User: The target is a polymerase beta nucleotidyltransferase domain-containing protein from Archaea.

Target sequence: MIKKDLMQKIGQIVGSYPEVLAAYVFGSFLEKDDFRDIDVALLLSGNPTSYQAVKLAMHIGSDLDLKLHIGRDFDVRILNNAHPEFQYEVVKTGVAVYSRSDRDRFDWEAEVISTYLDLKEMYDYYDREYLARA

Starting minibinder: MPESVLEALRRLLRKSSPRQYPKVADIILPIMMRQIAFEDDDDDDDDSEAYLKIYKLVMEVVEEVLREKRRERRR

Predicted complex (target, then binder):
Amino acid sequence: MIKKDLMQKIGQIVGSYPEVLAAYVFGSFLEKDDFRDIDVALLLSGNPTSYQAVKLAMHIGSDLDLKLHIGRDFDVRILNNAHPEFQYEVVKTGVAVYSRSDRDRFDWEAEVISTYLDLKEMYDYYDREYLARA
Amino acid sequence: MPESVLEALRRLLRKSSPRQYPKVADIILPIMMRQIAFEDDDDDDDDSEAYLKIYKLVMEVVEEVLREKRRERRR
């Protein structure tokens, strides 16, 4: 099974959950042939508690393992309320394997990029002020 | 390239300072390339041809938003 086919199947499985608005594959799976785990990030609908989100992520990870039989672990993580730097890394380096609404997904991605750029500009200003006193 | 992607790019650029536009373009281009390669079944004929096509579309949107902002300032 080639990576593109596997990614499409991951998208089909995670997209069967009504809570999932979008899903990404990211990390070493995209970068290496010799990967250990498959990293999956989920954008969920509604406003789940952290406990509800983690429980769903663990369930979906088990479902992926059961249905795909590839001998690798799935590391499923939640994008809702995650640190902005993590959200940005997933958007920048990942592939969206499922999207309930492309418009809503790209709107969310644009907000992630915008937030990251604001934070980076603030940090770069602070670093220049600190270093300029050296 | 879907119109919804271009609309989201326009919104991102409108929220960003024009000073940021080269950085926004540098972020968006690889994202679009990777996603299109995943969604498209074939054409990987030539990555540089696909890149140039997407680059042109992104730059057309950048220029469109810049023209809008310049018109708003001339009032």
């Amino acid at each position: 099974m080639i990576k593109k086919d596997l990614m499409q199947k991951i998208g089909q499985i995670v997209g069967s959950y009504p809570e999932v608005l979008a899903a990404y594959v990211f990390g070493s799976f995209l970068e290496k042939d010799d990967f250990r785990d498959i990293d999956v990030a989920l954008l969920l609908s509604g406003n789940p508690t952290s406990y509800q989100a983690v429980k769903l992520a663990m369930h979906i990870g088990s479902d992926l393992d059961l249905k795909l039989h590839i001998g690798r672990d799935f590391d499923v993580r939640i994008l809702n309320n995650a640190h902005p730097e993590f959200q940005y890394e997933v958007v920048k380096t990942g592939v969206a394997v499922y999207s309930r609404s492309d418009r809503d997904r790209f709107d969310w991605e644009a907000e992630v990029i915008s937030t990251y750029l604001d934070l980076k500009e603030m940090y770069d200003y602070y670093d220049r002020e600190y270093l300029a006193r050296a | 390239m879907p119109e919804s992607v271009l609309e989201a790019l326009r919104r991102l650029l409108r929220k960003s300072s024009p000073r940021q536009y080269p950085k926004v373009a540098d972020i968006i281009l690889p994202i679009m390339m990777r996603q299109i390669a995943f969604e498209d079944d074939d054409d990987d004929d030539d990555d540089s041809e696909a890149y140039l096509k997407i680059y042109k579309l992104v730059m057309e949107v950048v220029e469109e938003v810049l023209r809008e902002k310049r018109r708003e300032r001339r009032r």

Model: Every structure and outcome here is a computed prediction, with no binding measurements behind it.

User: What happens with K15→G and I27→V in the binder?

Model: This variant ranks lower, with no reliable placement on the target. K15, in the first helix, forms a salt bridge with target E111, while I27, in the second, rests against target Y88, I113 and L117. Glycine removes the charge and valine shortens the hydrophobic reach, so either could be responsible.

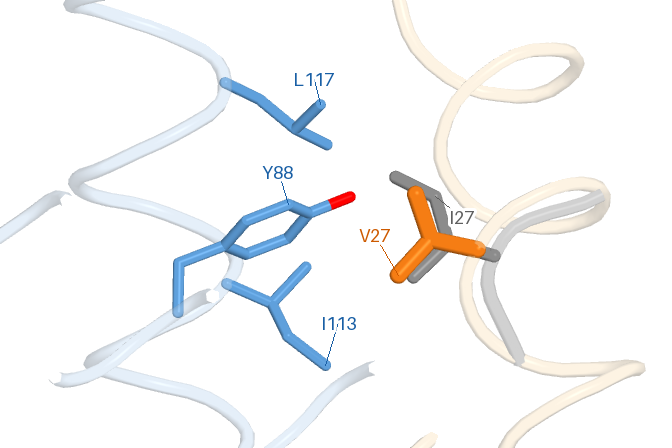
I27→V beside target Y88, I113 and L117, with the old side chain gray, the new one orange and target residues blue. Here and below, any dashes link polar atoms that lie close in one sampled model; the description keeps to bonds found in a majority of the models.

User: What about L12→S?

Model: It ranks lower. L12, in the first helix, lies against target A110, I113 and S114. Small, polar serine probably cannot cover that largely nonpolar patch, and the docking becomes uncertain.

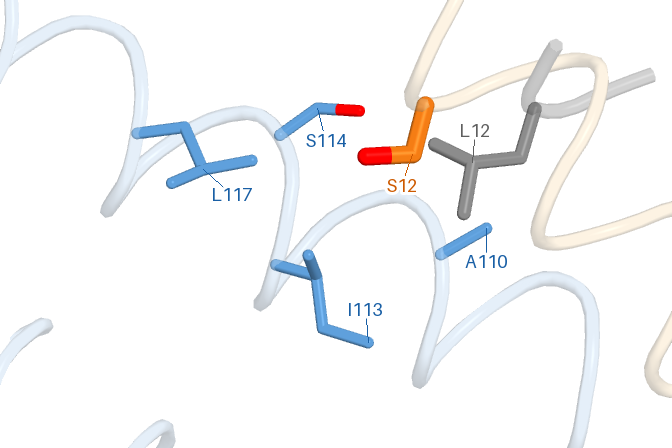
L12→S near target A110, I113, S114 and L117.

User: And I27→L with D41→W?

Model: The pair ranks lower and finds no dependable pose. Leucine keeps I27's hydrophobicity but branches differently, which may fit poorly. Tryptophan adds bulk at a loop position that only grazes target K4. Their effects cannot be separated.

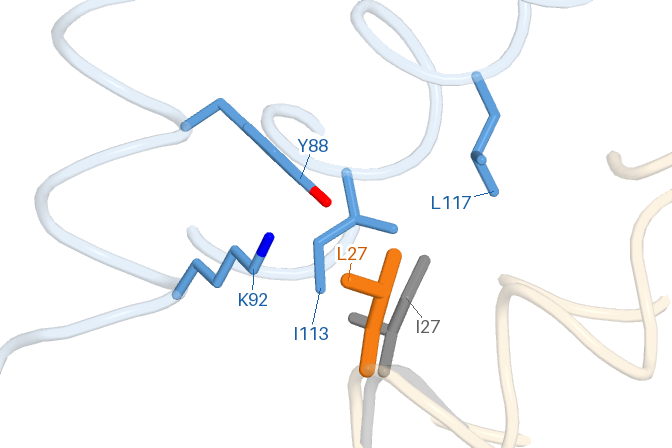
I27→L among target Y88, K92, I113 and L117.

User: How does K15→Y do alone?

Model: Lower than the working design, which is still the starting sequence. Neutral tyrosine cannot reproduce the salt bridge to target E111, and no clear pose emerges, suggesting that the positive charge matters.

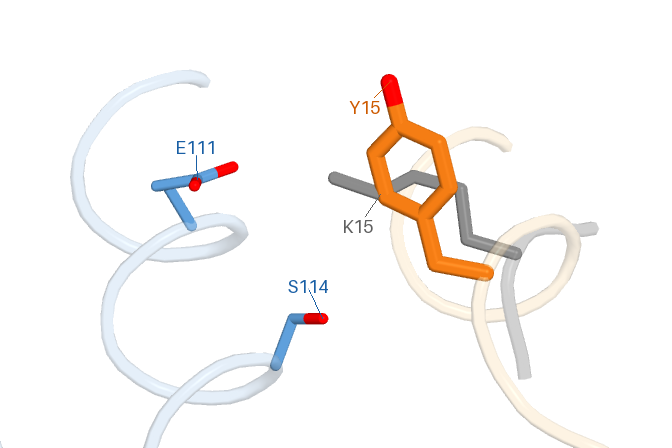
K15→Y beside target E111 and S114.

User: What does F38→M do?

Model: It lowers the ranking. F38, ending the second helix, nestles among target K4, M7, Q8, V95 and V97 and makes a backbone hydrogen bond to K4. Flexible methionine may fill that site less well than a flat ring, and its placement is unresolved.

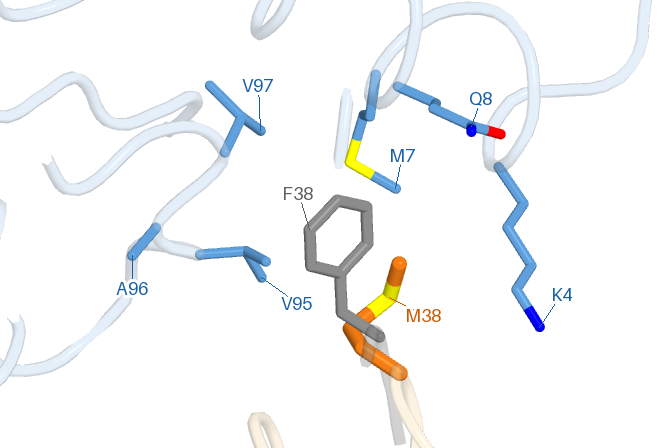
F38→M among target K4, M7, Q8, V95 and V97.

User: How about I28→T?

Model: The ranking is about the same. I28, in the second helix, only brushes target F106 and I113, and threonine still brushes I113. Such marginal contact may explain why a polar residue is tolerated. The mutation is not kept.

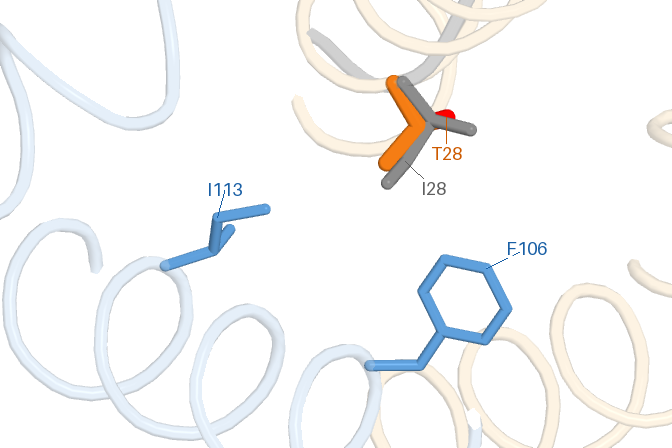
I28→T near target F106 and I113.

User: What about L9→F with F38→A?

Model: This variant ranks far lower, without a trustworthy pose. Alanine removes the ring that reaches five target residues, a plausible cause. But phenylalanine also enlarges position 9 in the first helix, which just skims target F106, so it may share the blame.

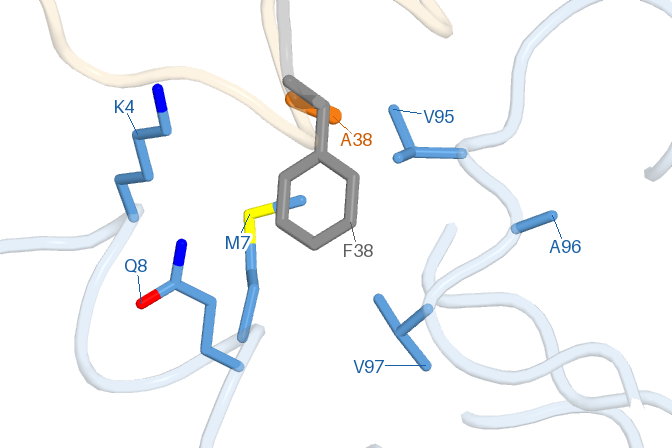
F38→A laid onto the earlier design's pose, near target K4, M7, Q8, V95 and V97.

User: And E39→M?

Model: It ranks lower, and the docking is uncertain. E39, at the end of the second helix, has only glancing contact with target R105. Losing a negative charge near that arginine could matter, but the contacts offer no firm explanation.

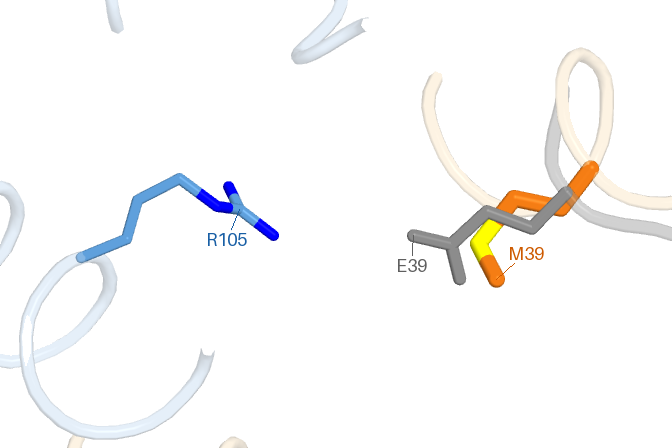
E39→M near target R105.

User: What comes of Q20→L with I27→L?

Model: A lower ranking, with no settled pose. Q20, early in the second helix, hydrogen-bonds to target E121, which leucine's side chain cannot do. Position 27 again changes shape beside target Y88, I113 and L117, but never changes alone, so its role remains unclear.

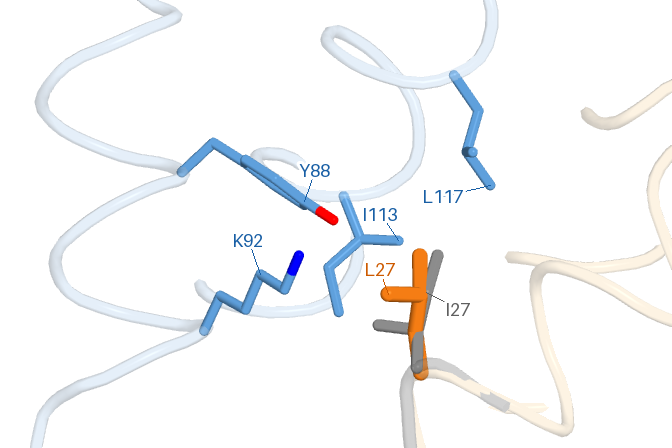
I27→L beside target Y88, K92, I113 and L117.

User: What about S16→Q?

Model: It ranks higher and becomes the working design. S16, in the loop between the first two helices, has no consistent target contact. The longer glutamine hydrogen-bonds to target S114 and leans against L117. That reach apparently outweighs the contacts lost elsewhere: binder L12 with target A110, binder Q20 with target E121, and binder I27 with target Y88.

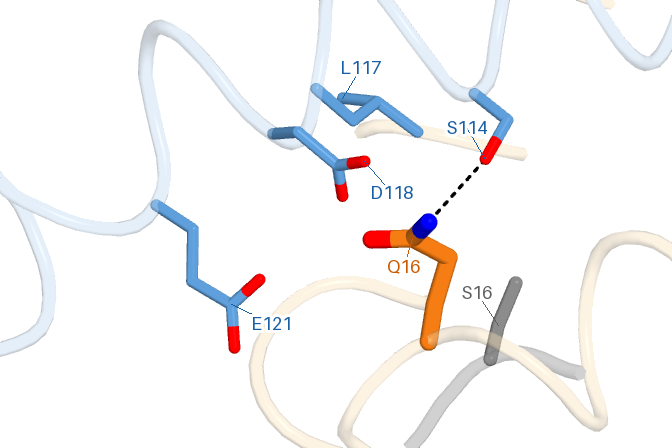
S16→Q near target S114, L117, D118 and E121.

User: With Q16 in place, how do R34→L and A37→L fare?

Model: They rank far lower, leaving no credible pose. R34, in the second helix, hydrogen-bonds to the target backbone at K92 and G94 and lies along T93, G94 and V95. Leucine cannot supply those bonds. It also adds bulk at nearby position 37, which hardly reaches target K4, so the cause is not isolated.

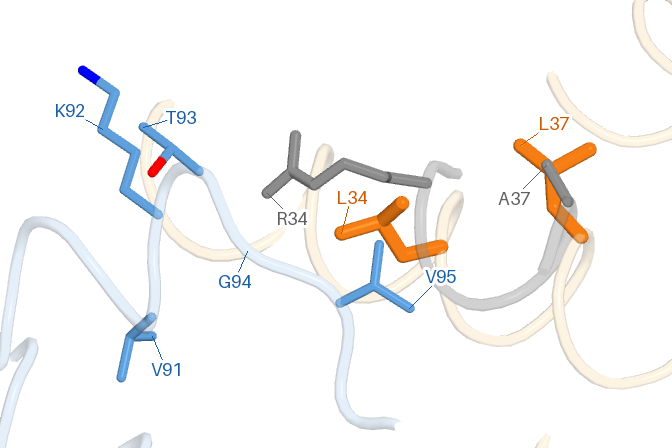
R34→L and A37→L laid onto the earlier design's pose, with target V91 through V95.

User: And K23→S with F38→M?

Model: Far lower, with the placement in doubt. K23, in the second helix, rests against target L117, probably through its hydrocarbon stretch, which serine lacks. F38→M ranks lower by itself in the starting design, but the changed background prevents assigning the larger drop to K23→S.

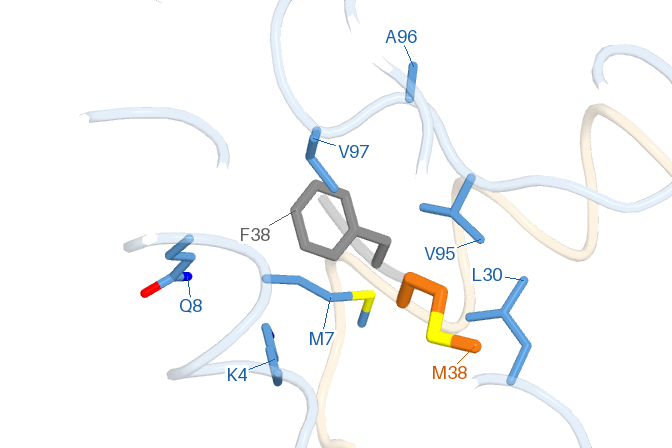
F38→M near target K4, M7, Q8, L30, V95 and V97.

User: What does A37→S do?

Model: The ranking holds roughly level. Both small side chains only graze target K4. Elsewhere, binder D26 gains a backbone hydrogen bond with target K92 and binder I27 regains target Y88, without evident benefit. The working design keeps alanine.

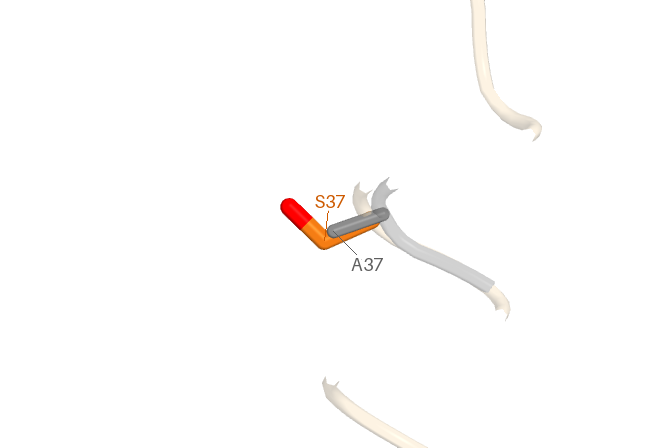
A37→S, with no target residue close enough to be drawn.

User: How about F38→W?

Model: It ranks lower. Tryptophan still meets target K4, M7 and V95, but loses Q8, V97 and the backbone hydrogen bond to K4, although binder I27 regains target Y88. With methionine also ranking lower, the site seems to select for phenylalanine's size and shape.

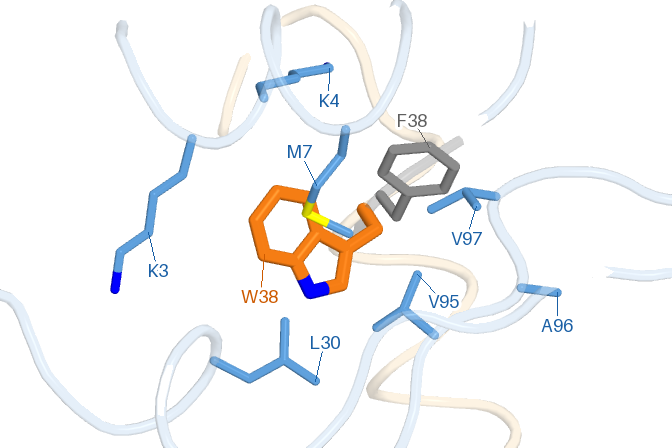
F38→W among target K3, K4, M7, L30, V95 and V97.

User: What about L12→V with Q35→R?

Model: This variant ranks far lower and has no convincing pose. Valine shortens the side chain that meets target I113 and S114. Q35, in the second helix, sits against target A96 and hydrogen-bonds to its backbone, where the longer, charged arginine may not fit. Either mutation could contribute.

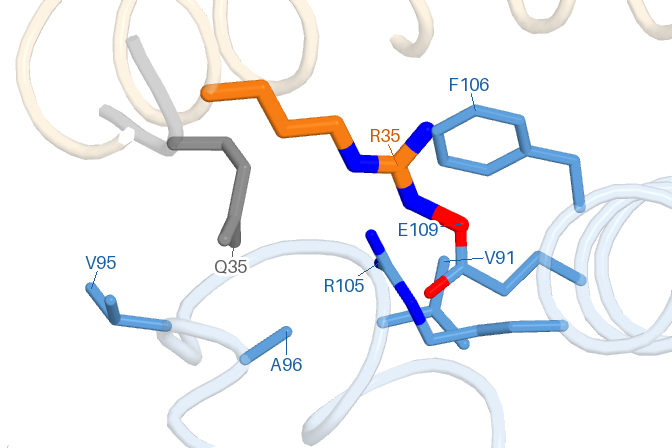
Q35→R near target V91, V95, A96, R105, F106 and E109.

User: And V5→A with L57→R?

Model: The pair ranks far higher and becomes the working design. Alanine, in the first helix, keeps valine's contact with target F106. Binder P2 and S4 now reach F106 too, and binder I27 regains target Y88. A smaller residue may let the helix's beginning settle closer. Position 57, in the third helix, has no consistent target contact before or after, though arginine could affect the binder's own fold. Neither mutation can be credited alone.

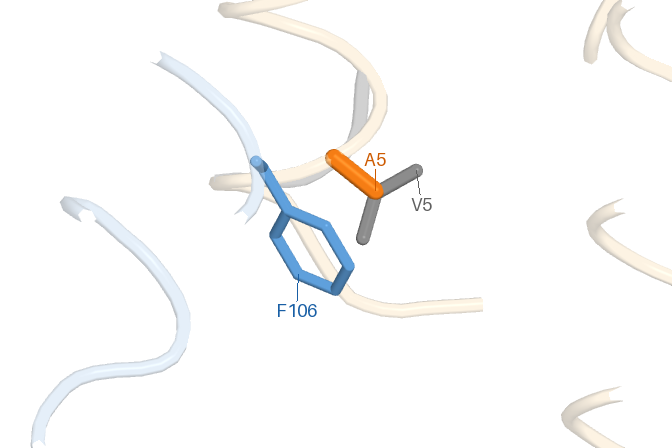
V5→A beside target F106.

User: Which design is best overall, and what does this target want?

Model: The best carries S16→Q, V5→A and L57→R. It ranks far higher than the start, with a confidently predicted interface.

Final sequence: MPESALEALRRLLRKQSPRQYPKVADIILPIMMRQIAFEDDDDDDDDSEAYLKIYKRVMEVVEEVLREKRRERRR

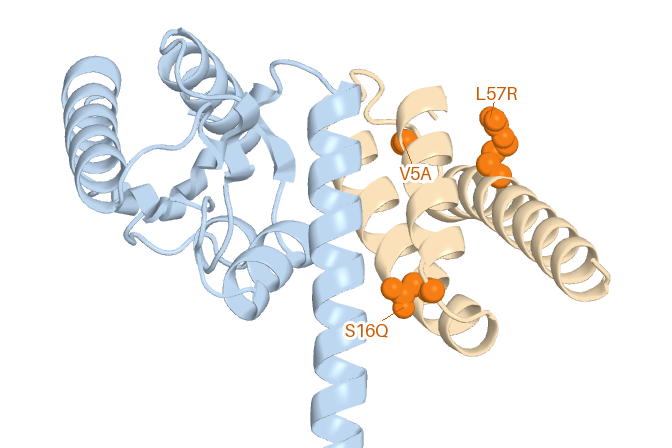
The whole final complex, with the target pale blue, the binder pale orange and side chains that differ from the start as orange spheres.

The predictions favor phenylalanine at binder position 38 against target M7, V95 and V97, leucine at 12 against target I113 and S114, lysine at 15 opposite target E111, and glutamine at 16 reaching target S114 and L117. They also favor keeping E39, for less clear reasons.

Other features of the best design have less direct support. Small residues at binder positions 4, 5 and 8 surround target F106, while R57 lies off the interface. Hydrophobic I27 and I31 cover target Y88, I113, V91 and K92, and K23 meets target L117. Binder R34 and Q35 hydrogen-bond to the target backbone, and R11 and R19 pair with target D107 and E121.

Binder positions 28 and 37 tolerate small polar residues. The predictions argue against replacing F38, making position 12 small and polar, or removing the charge at 15.